# Editing a minibinder against a mycobacterial acyl carrier protein

The target is acyl carrier protein from Mycobacterium.

Target sequence: MSIRDRVRRYIIEDLKWPDEPSALTDDFSLIEGRVLDSIRVLSLVQFLESEYGIEVRDTEITSQHLDTLARIENYVTTKQAPQGQESG

Starting binder: NNPIYSSAEQEIIRAEIAIVEAELKEIRSRVKDLYDEEKGAGGEEAKRIEAEMQNLVAEHYKLVAILRALEAML

Modelled complex:
């Protein structure tokens, strides 16, 4: 299951997405769409860490990383890739 | 630019960063647990859980700001 598909399912089932599943597209803004607020974003981050075995730094909890399914997939993929030296 | 802080001072700053990061992880874990509990809660219990989560979120925001300031010192 792709990262986007698994996270889409999480949003629908655990964050109680109120619309048709097809409306939750890869580029749908989760913040402007009021899917993510300050509480739900922390729940999502814990899910991502548990599901994908990655470490999300608290300073990386930003809209640039998390505002859409596409951004979440890119962020998780980057965190799963072999990293040379730790950045920052 | 030359480092503002000595090696000893940098070590203290890194230790403080580790403490703040641990506190942030505890907050995230607690919010997740409360979020899951709220799904099964009703009425007054749900309101109390929501209030606790809002307090934790406010603390998380403050600690992230502190973390960023500490990291900027290195």
């Amino acid at each position: 299951m792709s990262i986007r598909d698994r996270v889409r399912r999480y949003i629908i089932e655990d964050l109680k997405w109120p619309d048709e599943p097809s409306a939750l597209t890869d580029d749908f803004s989760l913040i402007e769409g009021r899917v993510l607020d300050s509480i739900r974003v922390l729940s999502l981050v814990q899910f991502l860490e548990s599901e994908y075995g990655i470490e999300v730094r608290d300073t990386e909890i930003t809209s640039q990383h998390l505002d859409t399914l596409a951004r979440i997939e890119n962020y998780v993929t980057t965190k799963q890739a072999p990293q040379g030296q730790e950045s920052g | 630019n030359n480092p503002i802080y000595s090696s000893a001072e940098q070590e203290i700053i890194r230790a403080e960063i580790a403490i703040v990061e641990a506190e942030l992880k505890e907050i995230r874990s607690r919010v997740k647990d409360l979020y899951d509990e709220e799904k099964g809660a009703g009425g007054e219990e749900a309101k109390r859980i929501e209030a606790e989560m809002q307090n934790l979120v406010a603390e998380h925001y403050k600690l992230v700001a502190i973390l960023r300031a500490l990291e900027a010192m290195l």

All structures here are computed, and every effect on binding is a prediction rather than a measurement.

## 1. K32A and H60R

With K32A and H60R in the binder, the modelled interface improves. On the binder's second helix, H60 hydrogen-bonded to target D58; arginine makes that a salt bridge and still rests against target L42. On the first helix, A32 keeps the lysine's contact with target Q46 but gives up S43. The new charge pair is a plausible cause, though neither edit is tested alone. This mutant becomes the current lead.

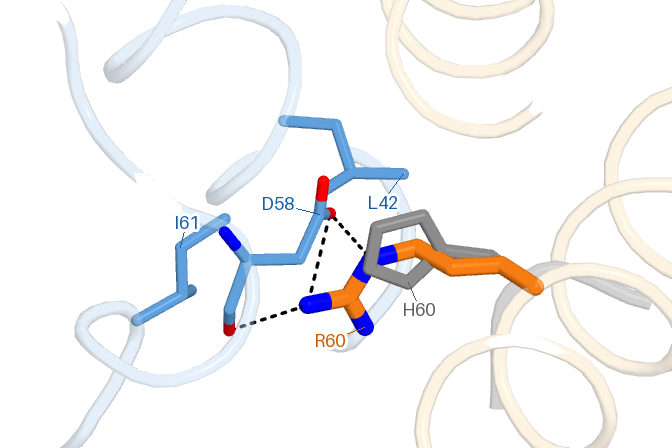
H60R beside target L42, D58 and I61, with the old side chain gray, the new one orange and target residues blue. Dashes in these pictures mark polar contacts in a single prediction; the text goes by what most predictions agree on, which may be fewer bonds.

## 2. E21R and R68L

The modelled interface deteriorates sharply under E21R and R68L, and the binder has no reliable placement. In the lead, E21 pairs with target R57 and R68 lies against target T59. Arginine at 21 would face another positive charge, which may explain the loss.

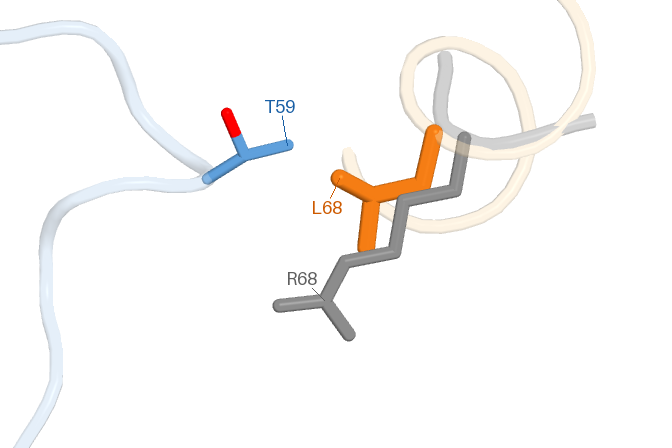
R68L near target T59, with the mutant overlaid on the lead's pose.

## 3. S29T and R60Q

S29T with R60Q causes a large deterioration in the modelled interface. Position 29 only grazes target Q46 either way. Neutral Q60, however, loses the salt bridge to target D58 and hardly reaches L42, making it the likelier culprit.

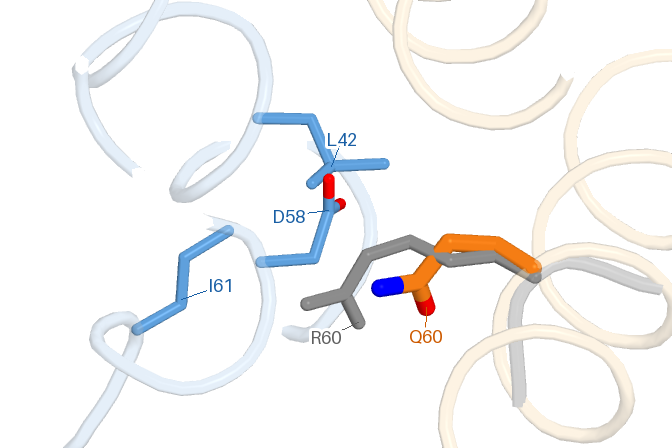
R60Q with target L42, D58 and I61.

## 4. E21F and L67R

This mutant carries E21F and L67R, and its modelled interface deteriorates. F21 trades the salt bridge with target R57 for packing against D58 and T59. R67 keeps its contact with T59 and gains a salt bridge to D58, while binder R28 stops packing there. Another positive charge at D58 apparently cannot offset the losses.

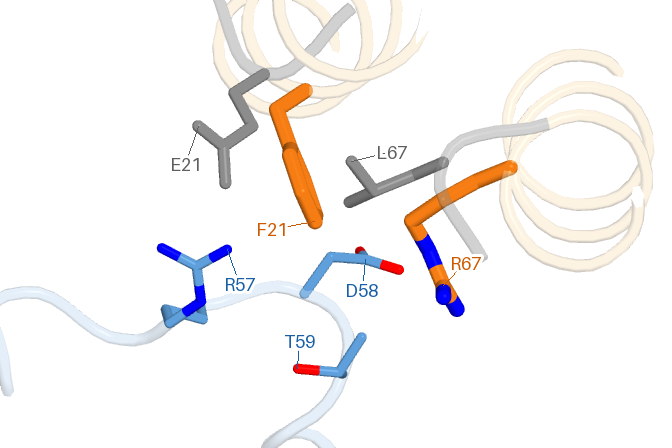
E21F and L67R around target R57, D58 and T59.

## 5. R28E, E50M and R60N

Combining R28E, E50M and R60N makes the modelled interface deteriorate severely, leaving the pose uncertain. The lead's R28 packs against target L42 and V45, forms salt bridges with E49 and D58, and hydrogen-bonds to the V56 backbone. Glutamate would probably repel that acidic patch, and N60 removes the other arginine paired with D58. Binder E50 only brushed target I39.

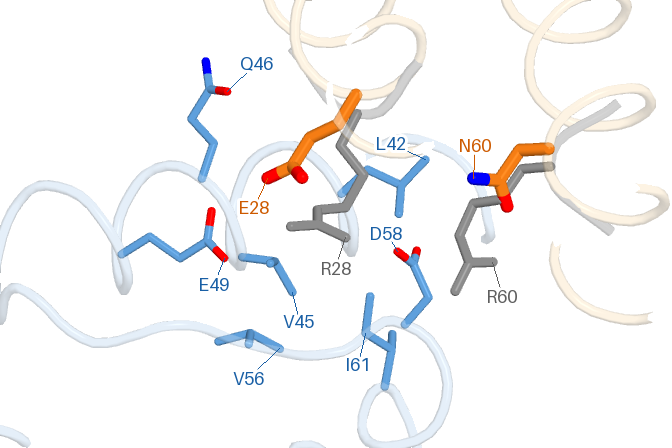
R28E and R60N overlaid on the lead's pose, near target L42, V45, E49 and D58.

## 6. E21D and L24M

After E21D and L24M, the modelled interface deteriorates. D21 still pairs with target R57, and M24 sits against target D58 as leucine did, so the contacts offer no explanation.

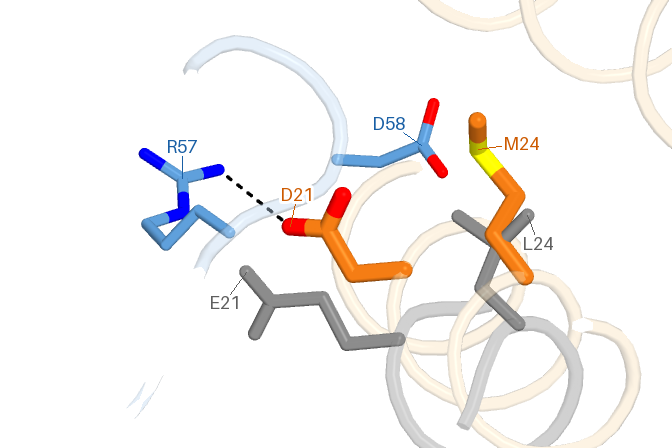
E21D and L24M beside target R57 and D58.

## 7. R28Y, Y35W and V57I

R28Y, Y35W and V57I together bring a steep deterioration of the modelled interface, with no dependable pose. Tyrosine cannot reproduce R28's salt bridges. The other edits enlarge residues already in contact: Y35 lies against target L15, I39 and R40, and V57 against target S38. Lost charge and added bulk could both contribute.

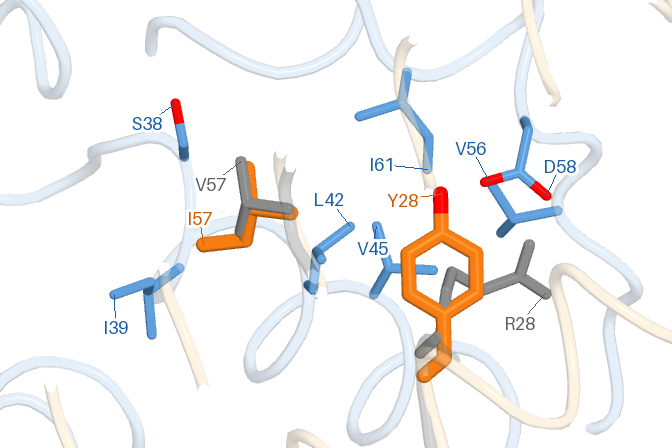
R28Y and V57I overlaid on the lead's pose, near target S38, I39, L42 and D58.

## 8. L24A and E71D

The modelled interface improves with L24A and E71D. Alanine still touches target D58, while D71, near the end of the second helix, loses the salt bridge to target R57 and has no stable partner in this model. Less hydrophobic bulk beside the charged D58 may help, but the contacts do not establish that. Both edits join the current lead.

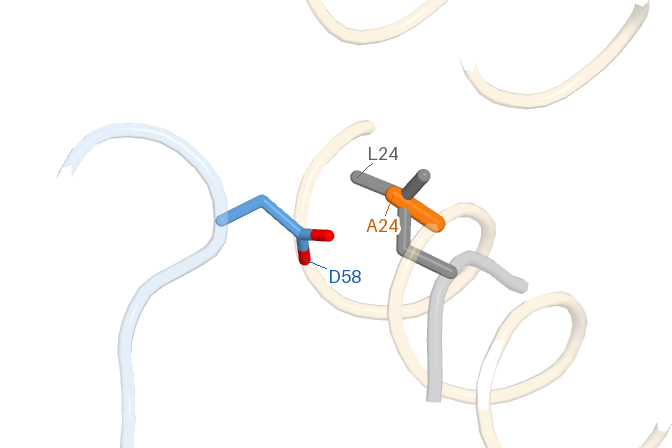
L24A next to target D58.

## 9. A22P, S29R and E38Q

Three first-helix edits, A22P, S29R and E38Q, improve the modelled interface. Positions 22 and 38 have no lasting target contact before or after, and R29 skims target Q46 just as serine did. Elsewhere, binder V64 settles against target D58 as A24 eases away. The effect may be indirect, and no single edit can claim it. All three enter the current lead.

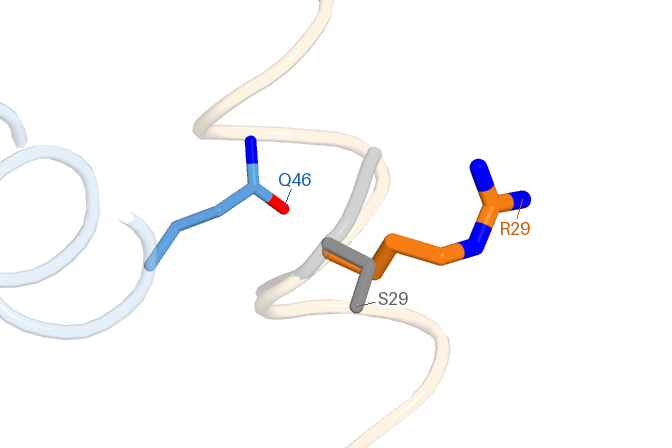
S29R near target Q46.

## 10. Y61E and I66R

Y61E and I66R leave the modelled interface essentially unchanged. Neither second-helix position holds a target contact with either side chain, which probably explains why the new charges are tolerated. The lead stays as it is.

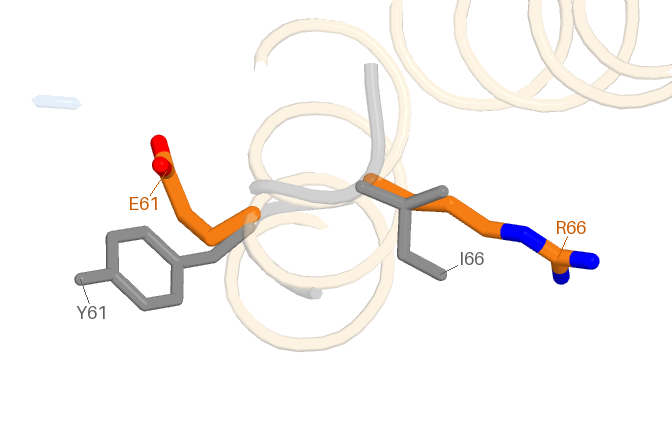
Y61E and I66R, with no target residue close enough to draw.

## 11. D33N and R68D

The modelled interface holds about level with D33N and R68D. Asparagine preserves the hydrogen bond from position 33 to target Q46. D68 loses arginine's hydrogen bond to the target T59 backbone and most of its packing there, suggesting that these contacts are dispensable. Neither edit is kept.

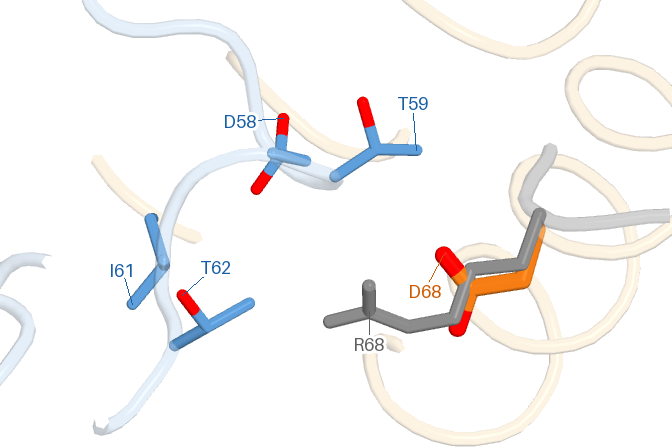
R68D near target D58, T59, I61 and T62.

## 12. A24V and E50M

Under A24V and E50M, the modelled interface deteriorates markedly. V24, like alanine, scarcely meets target D58, and M50 loses a faint contact with target I39. Three hydrogen bonds vanish elsewhere: binder D33 to target Q46, binder K39 to the target D14 backbone, and binder D71 to target T59. Such scattered losses suggest that the binder shifts, though either edit could be responsible.

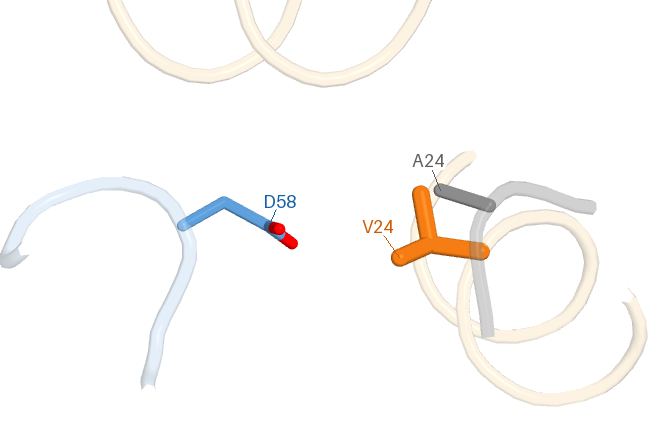
A24V beside target D58, with the lead overlaid on the mutant's pose.

## 13. D33N and E50Q

Pairing D33N with E50Q makes little difference to the modelled interface. N33 keeps the hydrogen bond to target Q46, and Q50 keeps the light touch on target I39. Neither contact seems to need a negative charge. The lead is retained.

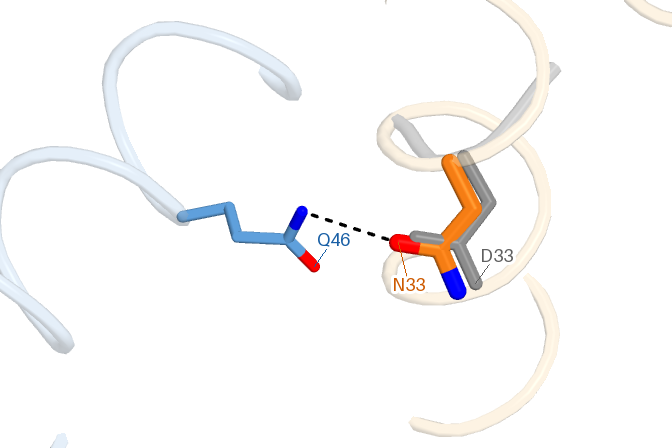
D33N with target Q46.

## 14. Y35W and R60Y

Y35W and R60Y make the modelled interface deteriorate heavily. W35 covers the same target residues, L15, I39, R40 and S43, but loses tyrosine's hydrogen bond to R40. Y60 replaces the salt bridge to target D58 with a hydrogen bond. Binder K25 gains a salt bridge to target E49, but E21 approaches the like-charged D58, and D71 loses a pairing with target R57 that it has in the lead. Similar packing seems unable to replace the original polar contacts.

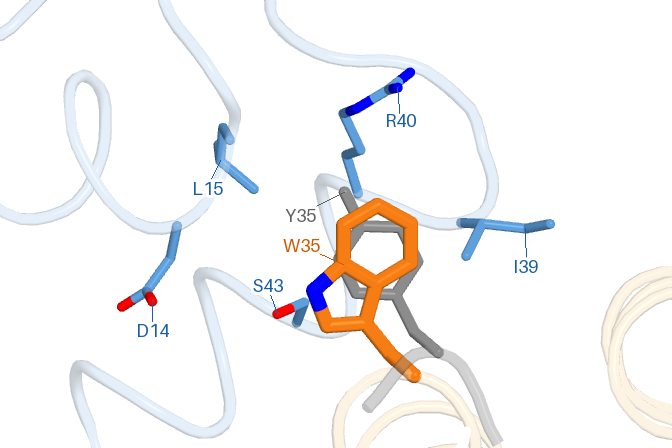
Y35W among target D14, L15, I39, R40 and S43.

## 15. I12E and D33N

With I12E and D33N, the modelled interface stays much the same. Position 12, on the first helix, has no regular target contact as either residue, and N33 again hydrogen-bonds to target Q46. The edits are not carried forward.

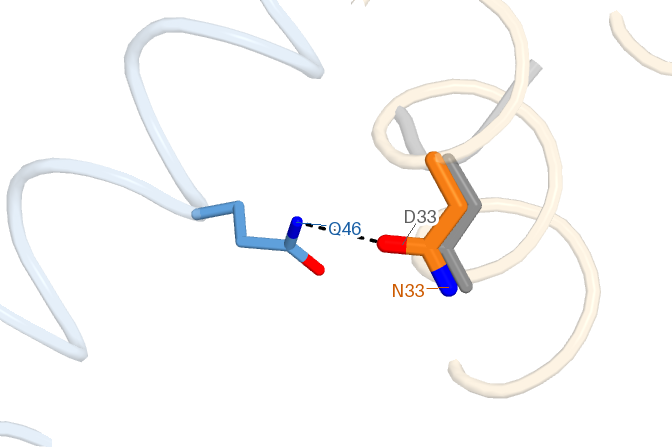
D33N beside target Q46.

## 16. I66R and R68Q

No clear change in the modelled interface follows I66R and R68Q, so the lead stands. Position 66 remains out of contact. Q68 gives up the backbone hydrogen bond and only brushes target T59, another sign that arginine is optional here.

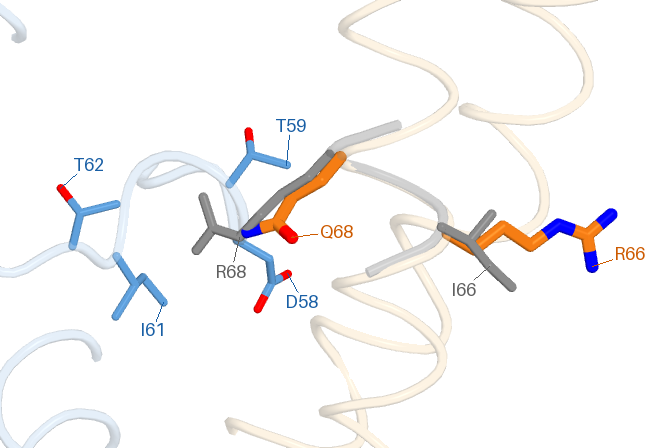
R68Q and I66R, shown with target D58, T59, I61 and T62.

## 17. A24N and K25R

A24N plus K25R produces a major deterioration in the modelled interface, and no trustworthy pose emerges. In the lead, A24 sits just at the edge of target D58, and K25 forms a salt bridge with target E55. Arginine preserves that charge, so crowding or geometry may be the problem, at either position.

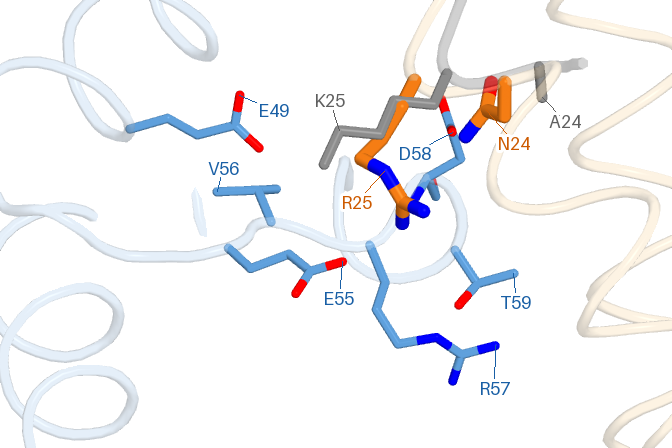
K25R and A24N overlaid on the lead's pose, near target E49, E55, R57 and D58.

## 18. M53W and Q54F

The modelled interface deteriorates substantially with M53W and Q54F. Both original second-helix residues lie against target I39. W53 still does, but F54 loses contact, and binder V57 leaves target S38. Two large rings may fit poorly here, even beside a hydrophobic partner.

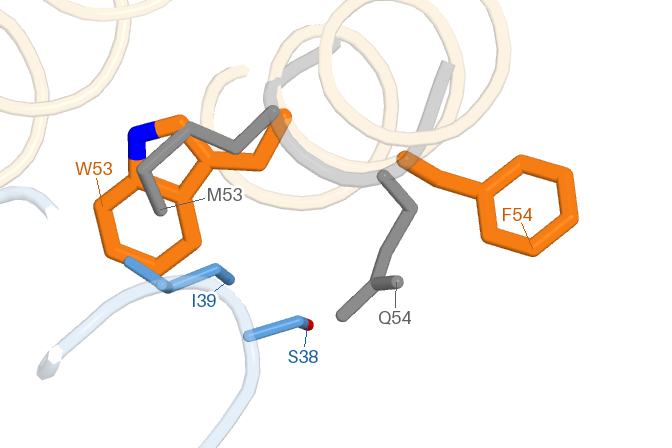
M53W and Q54F near target S38 and I39.

## 19. E21D and R68D

E21D and R68D leave the modelled interface about where it was, and neither is adopted. D21 maintains the salt bridge to target R57, D68 hardly touches target T59, and binder A24 regains its packing against target D58. This tolerance of D21 hints that L24M caused the drop in mutant 6, although the surrounding sequence differs.

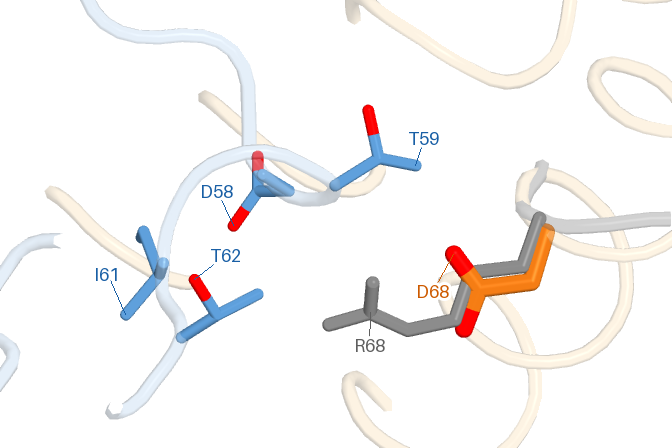
R68D alongside target D58, T59, I61 and T62.

## What this target wants from a binder

The best design is mutant 9, carrying A22P, L24A, S29R, K32A, E38Q, H60R and E71D. Its modelled interface is confidently placed and greatly improved over the start.

Final binder: NNPIYSSAEQEIIRAEIAIVEPEAKEIRRRVADLYDEQKGAGGEEAKRIEAEMQNLVAERYKLVAILRALDAML

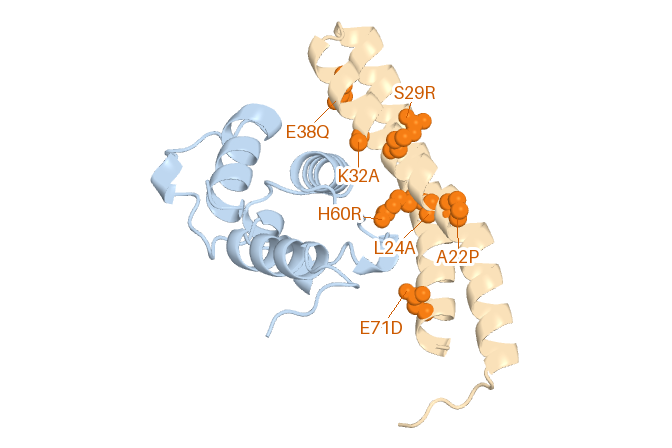
The final complex, with the target pale blue, the binder pale orange and changed side chains as orange spheres.

The predictions favor arginines at binder positions 28 and 60. Both pack against target L42 and pair with D58, and R28 also reaches E49 and the V56 backbone. Around them, the favored pattern is an acidic residue at 21 for target R57 and lysine at 25 for target E55. Alanine does best among the residues tried at 24, beside target D58.

Around target I39, the models favor keeping binder V31, M53, Q54 and Y35, whose hydroxyl group can supply the hydrogen bond to target R40. Binder positions 12, 61, 66 and 68 appear tolerant, and 33 accepts aspartate or asparagine.

The predictions argue against replacing either central arginine, removing the negative charge at 21, enlarging 24, or putting bigger aromatics around target I39. Because every mutant combines edits, these preferences for individual positions remain inferences.